Mutating an antibody at a strand of HypA

The target is the hydrogenase maturation factor HypA from Clostridia: MHEMSLMQSIFEQLETEIKKRELTKVSAVKLAVGQLTAAVPSALEFCFEYFAKDTVCEGAELIIEEVPAKGYCHDCEQEFAIDKRFICPKCNSTNTETISGRELYIDYITVDS

The starting binder is an antibody Fv with a heavy chain (HC) and a light chain (LC): VH: QVQLVQSGAEVKKPGSSVKVSCKASGGIVSRFLISWVRQAPGQGLEWMGWIFPILGKANYAQKFQGRVIITADESSNTAYMELNSLKSEDTAVYYCAKGPSNVVVIGPGGGDPDEDIWGQGTMVTVSS VL: DIVLTQTPLSLPVSLGDQASISCRSSQSLVDSNGNSILHWYLQKPGQSPKLLIYKVSKRASGVPDRFSGSGSGTDFTLKISRVEAEDLGVYFCSQQTKDYILTFGAGTKLELK

Co-folded model of the target and the binder:
């Protein structure tokens, strides 16, 4: 269900772009999916096939780019890989900010012209 | 509003190289299909190659394979075309263009995939 | 390699005339949806080429409806219903492959008699 809700959101965006551009066939969809979404790629692919059925996206390839979870430490002024604690691994500061890893968006689509 | 602004005219000697720049504004060059097309004085249009960084791809016309290098620099938002071993026959106006493609960029900076945007052209004169 | 042959190479007209320019491809330009990927450009003196018609028949933004494109397979036509002075210049047909390789016709100069 988690991936089903994520894919529903993606298809709302996709349908908007398809209508806006009057597309008749989509052959590929590229997603950027952050590590912090905890989405499983194979489950996203299954959900994509479900939503794509009987649409212009039916049979399209889903390409998933995983975006690494990264933070920025304001005390060290350095990026770090986020773990479970969300703390700077160098200085143990909590003065940190998430800079990537929560992404869920369509980067591009490929159409048959 | 996407715009492509090219570097100024150049006069080159035979055997030298030229590197023409194509700076994008109102969009992100790495998200564009950027084609390079030249036009010799009084002649038609000749495709040289393209770069499409979002796909990680580039291609060159066979006539120019080995002499042309097309690149894009994301930090400066600029595409480049370098033509080596210049001859007098290379005297032309060189254009960069963002053309229509079957790739529709949804994220920011992609511009309108149906729009055709050309740079103003760069005159390159090869003379001894 | 695809060759585009334009006829005529020079088209003298009077203002208000209908003009018709032909582009013939050495190979069929039918895509997977049965649509050809053929474009038309106008280059006025001292200017960059500008897109008029894309995907055979679609007018680019700001292009007057006196311009129309038609054709399929190997034979394509650009028509101007009533030529105006601003329409004078060189018209190029162009095709784009699935791999974005561009081919241009030699051009047709639309000029006053």

The site centers on a target strand running from Tyr105 to Val111, along with Glu17, Lys20 and Arg21 on a helix and Ser113 in a loop. Binder residues carry an HC or LC label, and numbering is sequential along each chain.

The antibody lays its CDR-H3 loop along that strand. Backbone hydrogen bonds join HC Asn102 to target Val111, HC Val104 to target Ile109, and HC Ile106 and HC Gly107 to target Asp107. HC Ile54, HC Leu55 and HC Val103 gather around target Tyr108, while HC Arg31 forms a salt bridge with target Asp107.

All structures and outcomes here are computed predictions, with no assay behind them. Each mutant is made from the best design so far, called the template, and compared with it.

The first mutant carries HC G107N, and predicted binding suffers badly. The glycine makes a backbone hydrogen bond with target Asp107, whereas the asparagine only grazes target Asp107 and Tyr108. Glycine can adopt backbone angles that are difficult for other residues, and the loop may need that freedom to stay against the strand.

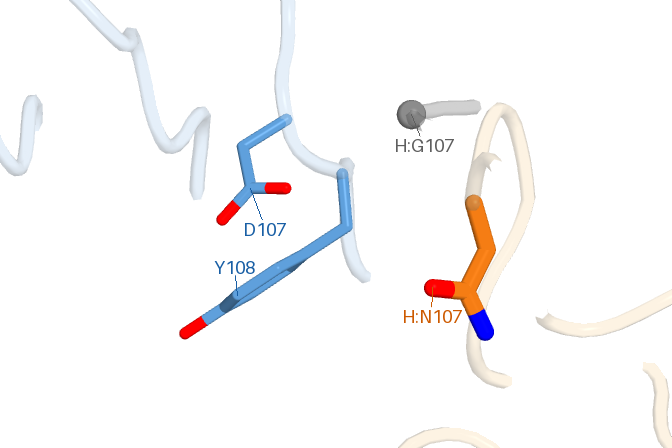
HC G107N beside target Asp107 and Tyr108, with the old binder overlaid on the new pose, the old residue in gray, the new in orange and the target in blue. Dashes in these pictures mark polar contacts in a single prediction; some don't hold up in repeat predictions, and the text doesn't count them.

When LC V56I and LC A60E are introduced into the template, predicted binding is improved. These CDR-L2 mutations add a little bulk and a negative charge, but neither position holds a lasting contact with HypA before or after. The contacts do not explain the gain, and neither mutation can be credited alone. Both enter the template.

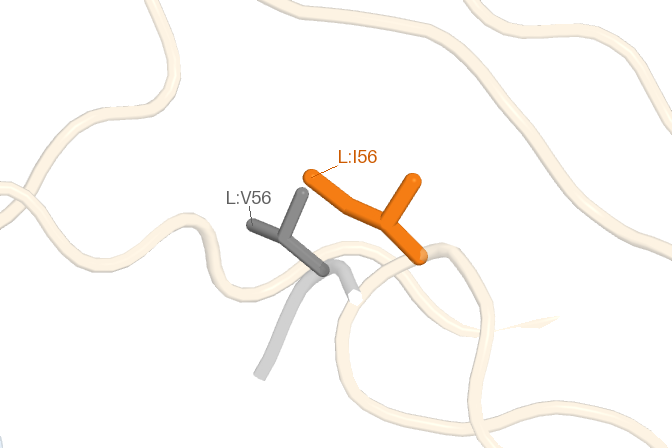
LC V56I, with no target residue near enough to show.

LC V30L, in CDR-L1, has a roughly neutral influence on modelled binding. One hydrophobic side chain replaces another, and neither engages the target consistently, so there may be little for the interface to notice. The template keeps its valine.

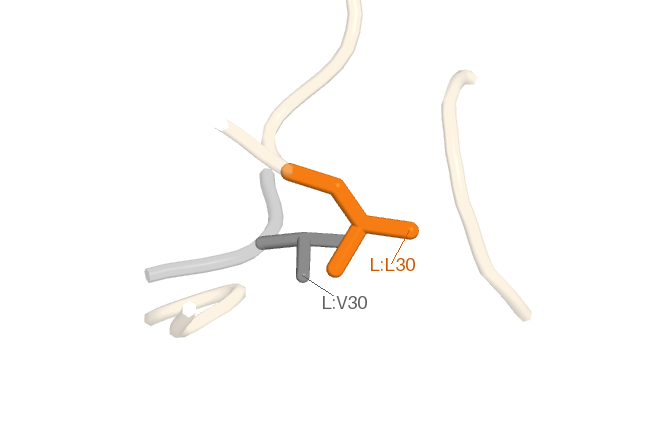
LC V30L, with no target residue within drawing range.

With HC N102Q and HC V104Y, the binder is expected to bind less readily. Both positions keep their backbone pairing, but the longer glutamine loses the additional hydrogen bond that asparagine makes to the backbone of target Val111. The tyrosine retains contact with target Arg21 and Ile109 and reaches target Leu23 and Val111, while HC Val103 picks up target Thr110. The lost bond may outweigh the added packing, although the two mutations are not tested separately. Neither is kept.

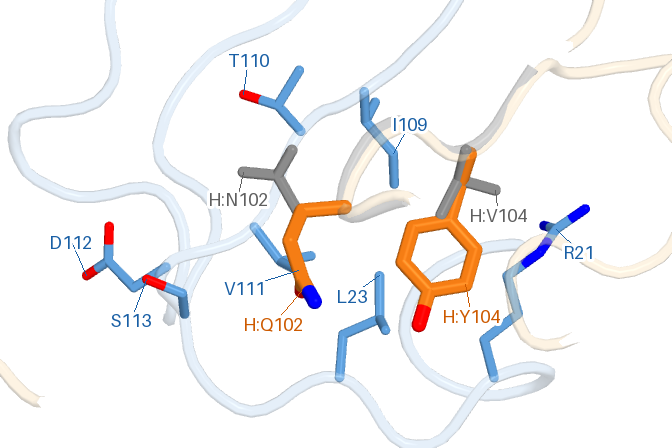
HC N102Q and HC V104Y with target Arg21, Leu23 and Ile109 through Ser113.

Judged against the template, the combination of HC V103I, HC V105I and LC S32A confers greatly diminished predicted binding. Beforehand, HC Val103 rests against target Tyr108, HC Val105 skims target Asp107 and Tyr108, and LC Ser32 has no regular partner. The mutant cannot be placed reliably on HypA, so its contacts are unknown. Crowding near target Tyr108 by the larger isoleucines is one possible cause. The template stands.

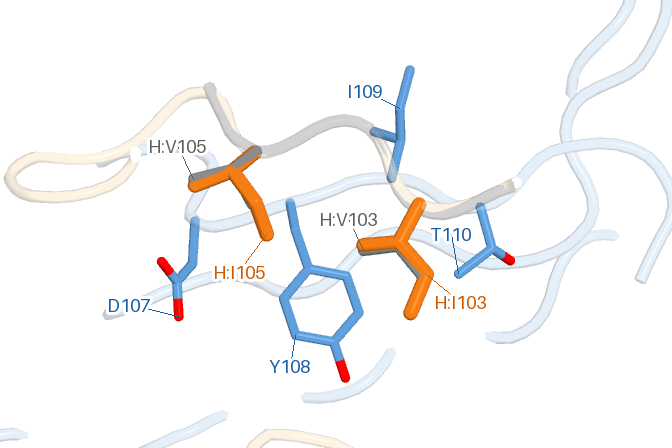
HC V103I and HC V105I with target Asp107 through Thr110.

In the case of HC V105L, HC P113A and LC N35H, computed binding suffers. The leucine makes only glancing contacts, while HC position 113 and LC position 35 lose their faint contacts with target Arg21 and Ser113, respectively. Nearby, HC Gly107 gains backbone bonds and HC Ile106 shifts from target Asp107 to Ile109, but HC Leu55 comes away from target Tyr108. That looser grip on the ring may contribute to the loss. All three mutations are dropped.

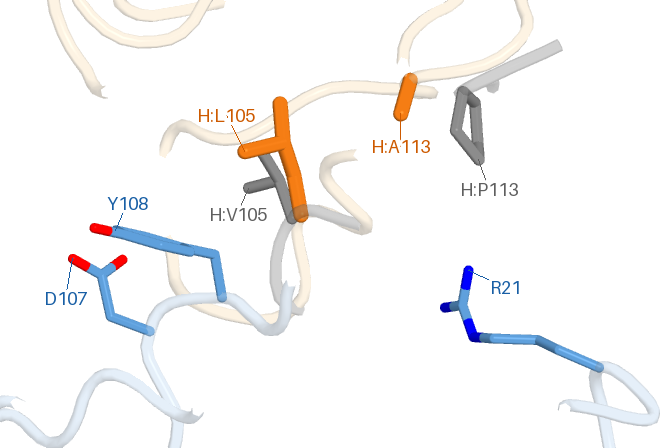
HC V105L and HC P113A with target Arg21, Asp107 and Tyr108.

When HC I54V, HC P113G and LC N33S are introduced, predicted binding is weakened. The smaller valine still meets target Tyr108, but the glycine and serine give up marginal contacts with target Arg21 and Asp112. HC Leu55 again loses target Tyr108. HC Arg31 now touches that ring, but also lies near target Lys30, a like charge. Repulsion, altered packing or a floppier loop could each play a part, and the template is unchanged.

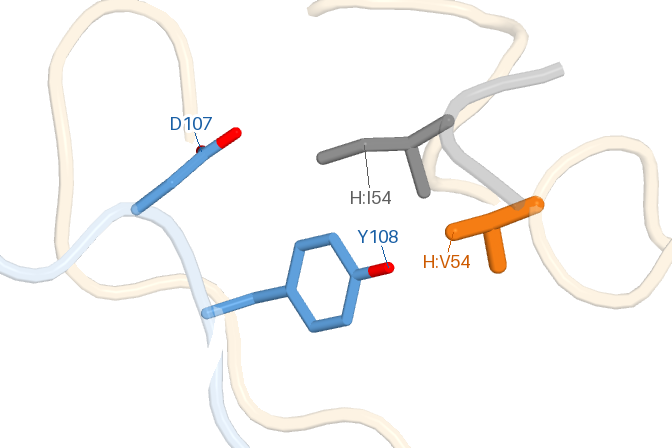
HC I54V with target Asp107 and Tyr108.

HC L55W, within CDR-H2, strongly disfavors binding in the prediction. Tryptophan contacts target Tyr108 as leucine does, while HC Ile106 trades packing against target Asp107 for Ile109 and HC Gly107 gains a backbone bond. These small shifts do not account for so large a drop. Because this is a single mutation, the loss belongs to the tryptophan, whose broad, rigid ring perhaps fits poorly here. Leucine stays.

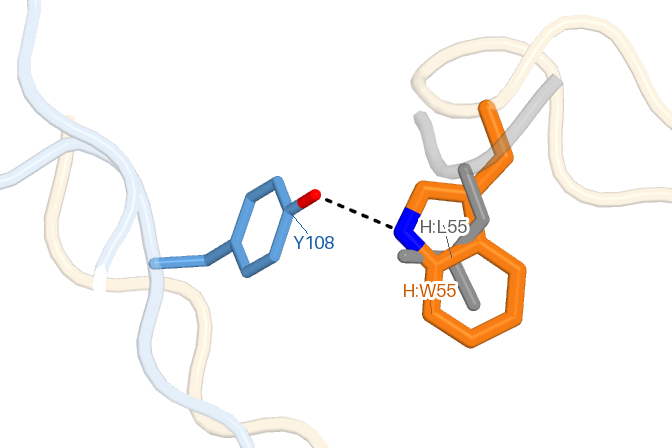
HC L55W next to target Tyr108.

Carrying HC V104G, HC I106L and LC S32G, the binder is predicted to bind far less readily. In the template, HC Val104 lies against target Arg21 and Ile109, and HC Ile106 against target Glu17, Ile106 and Asp107, so each spans helix and strand. LC Ser32 makes no persistent contact. No dependable arrangement emerges for the mutant. Valine and isoleucine branch close to the backbone and favor extended strands, so replacing both plausibly costs shape as well as packing. The mutant is set aside.

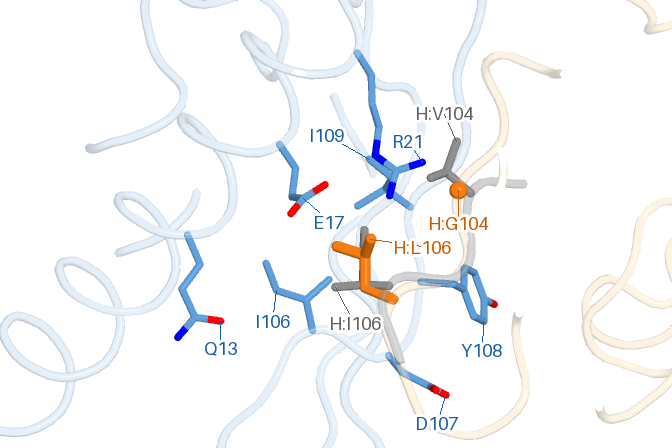
HC V104G and HC I106L with target Gln13, Glu17, Arg21 and Ile106 through Ile109.

Compared with the template, HC P100L confers improved predicted binding. Neither proline nor leucine maintains contact with HypA from this spot near the base of CDR-H3, and the salt bridge from HC Arg31 to target Asp107 disappears. The contacts therefore leave the gain unexplained, though removing proline's ring might let the loop settle more comfortably. HC Leu100 joins the template.

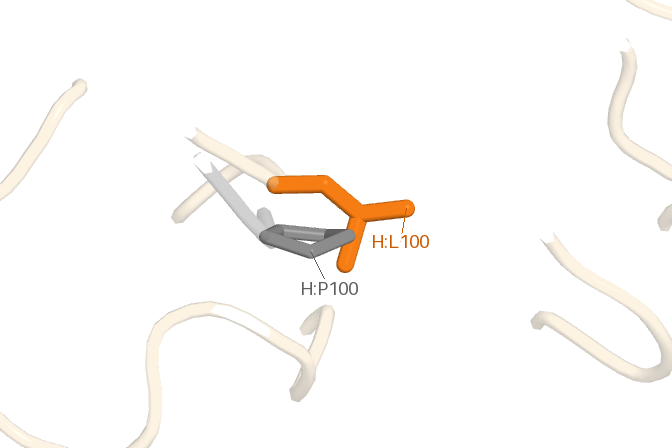
HC P100L, with no target residue close enough to appear.

As for HC I54M, HC V104F and LC N35Y, modelled binding is essentially unaffected. Methionine preserves the contact with target Tyr108. Phenylalanine keeps the backbone bond to target Ile109 and the packing against target Arg21 and Val111, while exchanging side-chain contact with target Ile109 for Leu23. LC position 35 remains unengaged, and the HC Arg31 salt bridge returns. An aromatic ring thus seems tolerable at HC position 104, at least in this company, but the mutations are not carried forward.

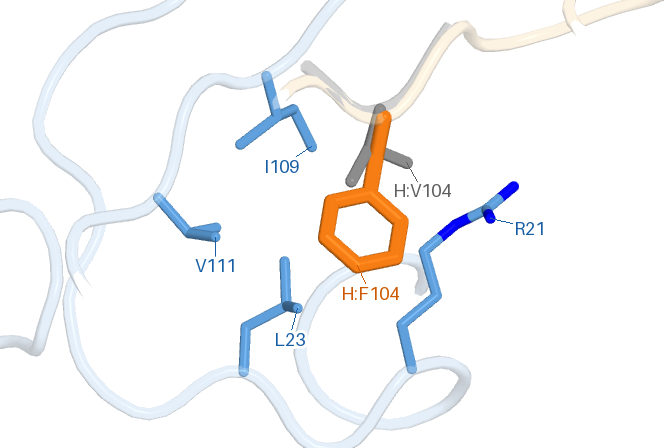
HC V104F among target Arg21, Leu23, Ile109 and Val111.

When HC V29I and HC G111Q go into the template, binding is predicted to weaken. Neither position, one in CDR-H1 and the other in CDR-H3, has a stable target contact in either design. Elsewhere, HC Ile106 stops pressing against target Asp107, which gains a salt bridge from HC Arg31 and a backbone bond from HC Gly107. This offers no clear reason for the decline. The pair is discarded.

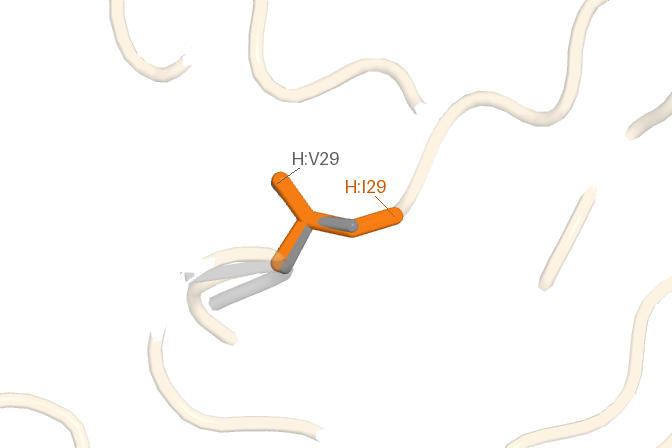
HC V29I, with no target residue near enough to draw.

The set of HC V103P, HC I106L and LC N33I strongly disfavors computed binding. All three original residues touch HypA: HC Val103 meets target Tyr108, HC Ile106 spans helix and strand, and LC Asn33 hydrogen bonds to target Asp112 in this template. The mutant's placement is too uncertain to read contacts from. Proline often disrupts strands, making it a reasonable suspect, but HC I106L also appears in an earlier large loss and is not tested alone. None is retained.

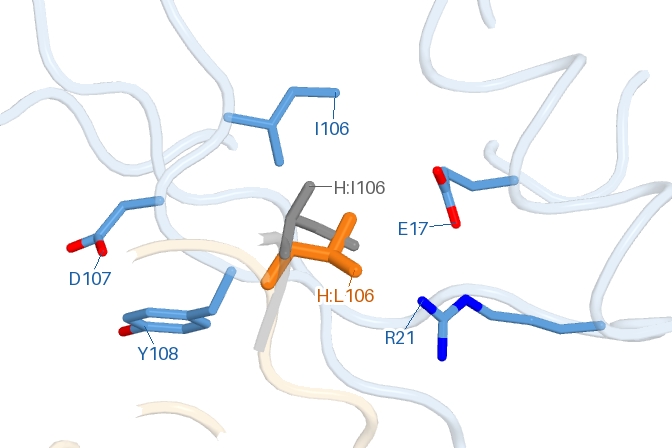
HC I106L with target Glu17, Arg21 and Ile106 through Tyr108.

Given HC G99E, HC G111Q and HC P113K, the binder is expected to bind more readily. None of these CDR-H3 positions has a consistent target contact beforehand, and afterward only HC Gln111 brushes target Arg21. Elsewhere, HC Arg31 regains its salt bridge, HC Ile106 moves its packing from target Asp107 to Ile109, and HC Gly107 gains a backbone bond to target Ile106. An indirect effect on loop shape is plausible, but similar shifts, and HC G111Q itself, also occur in losing mutants. The credit goes to the three together, and all are kept.

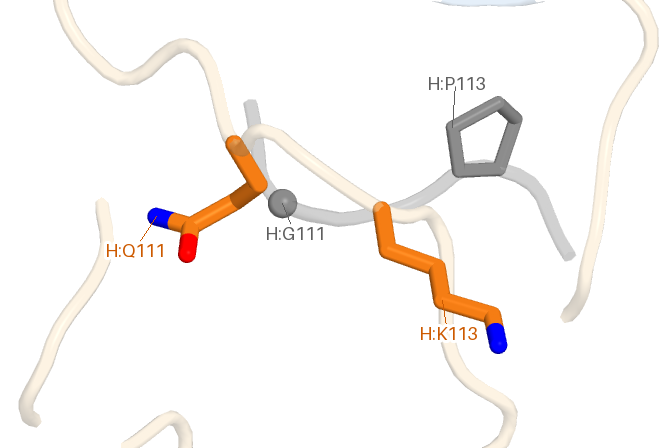
HC G111Q and HC P113K, with the old binder overlaid on the new pose and no target residue close enough to show.

The best design overall combines LC V56I and LC A60E with HC G99E, HC P100L, HC G111Q and HC P113K. Its predicted binding is far better than that of the starting antibody. Its confidently modelled interface also places HC Pro108 against target Tyr105 and HC Asp112 in a salt bridge with target Lys20.

Its sequence is: VH: QVQLVQSGAEVKKPGSSVKVSCKASGGIVSRFLISWVRQAPGQGLEWMGWIFPILGKANYAQKFQGRVIITADESSNTAYMELNSLKSEDTAVYYCAKELSNVVVIGPGGQDKDEDIWGQGTMVTVSS VL: DIVLTQTPLSLPVSLGDQASISCRSSQSLVDSNGNSILHWYLQKPGQSPKLLIYKISKRESGVPDRFSGSGSGTDFTLKISRVEAEDLGVYFCSQQTKDYILTFGAGTKLELK

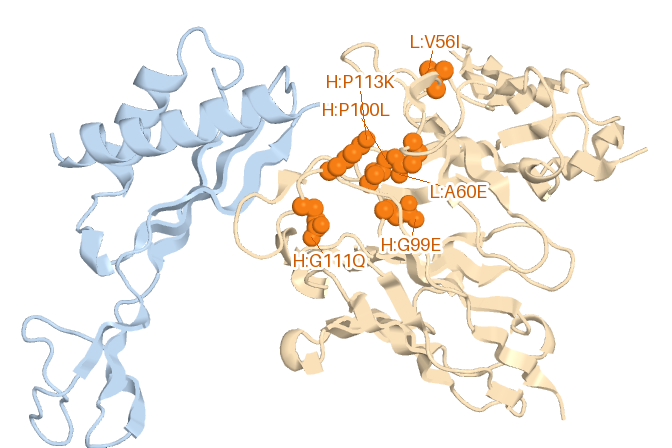
The whole final complex, with HypA in pale blue, the antibody in pale orange and side chains that differ from the start as orange spheres.

For this target, the predictions favor an extended CDR-H3 that pairs with the HypA strand through the backbone at HC positions 102, 104, 106 and 107. The favored side chains are asparagine at HC 102 for its extra hydrogen bond, valine at HC 103 and 105, a hydrophobic residue such as valine at HC 104, isoleucine at HC 106 and glycine at HC 107. Medium-sized hydrophobic residues at HC 54 and 55 cover target Tyr108, while HC Arg31 and HC Asp112 complement the charges of target Asp107 and Lys20.

The clearest things to avoid are tryptophan at HC 55 and asparagine at HC 107, along with combinations that put proline or glycine into HC 103 to 106 or enlarge the valines at HC 103 and 105. The predicted gains all come from positions with little or no direct target contact, which favors preserving the paired strand and varying the residues around it.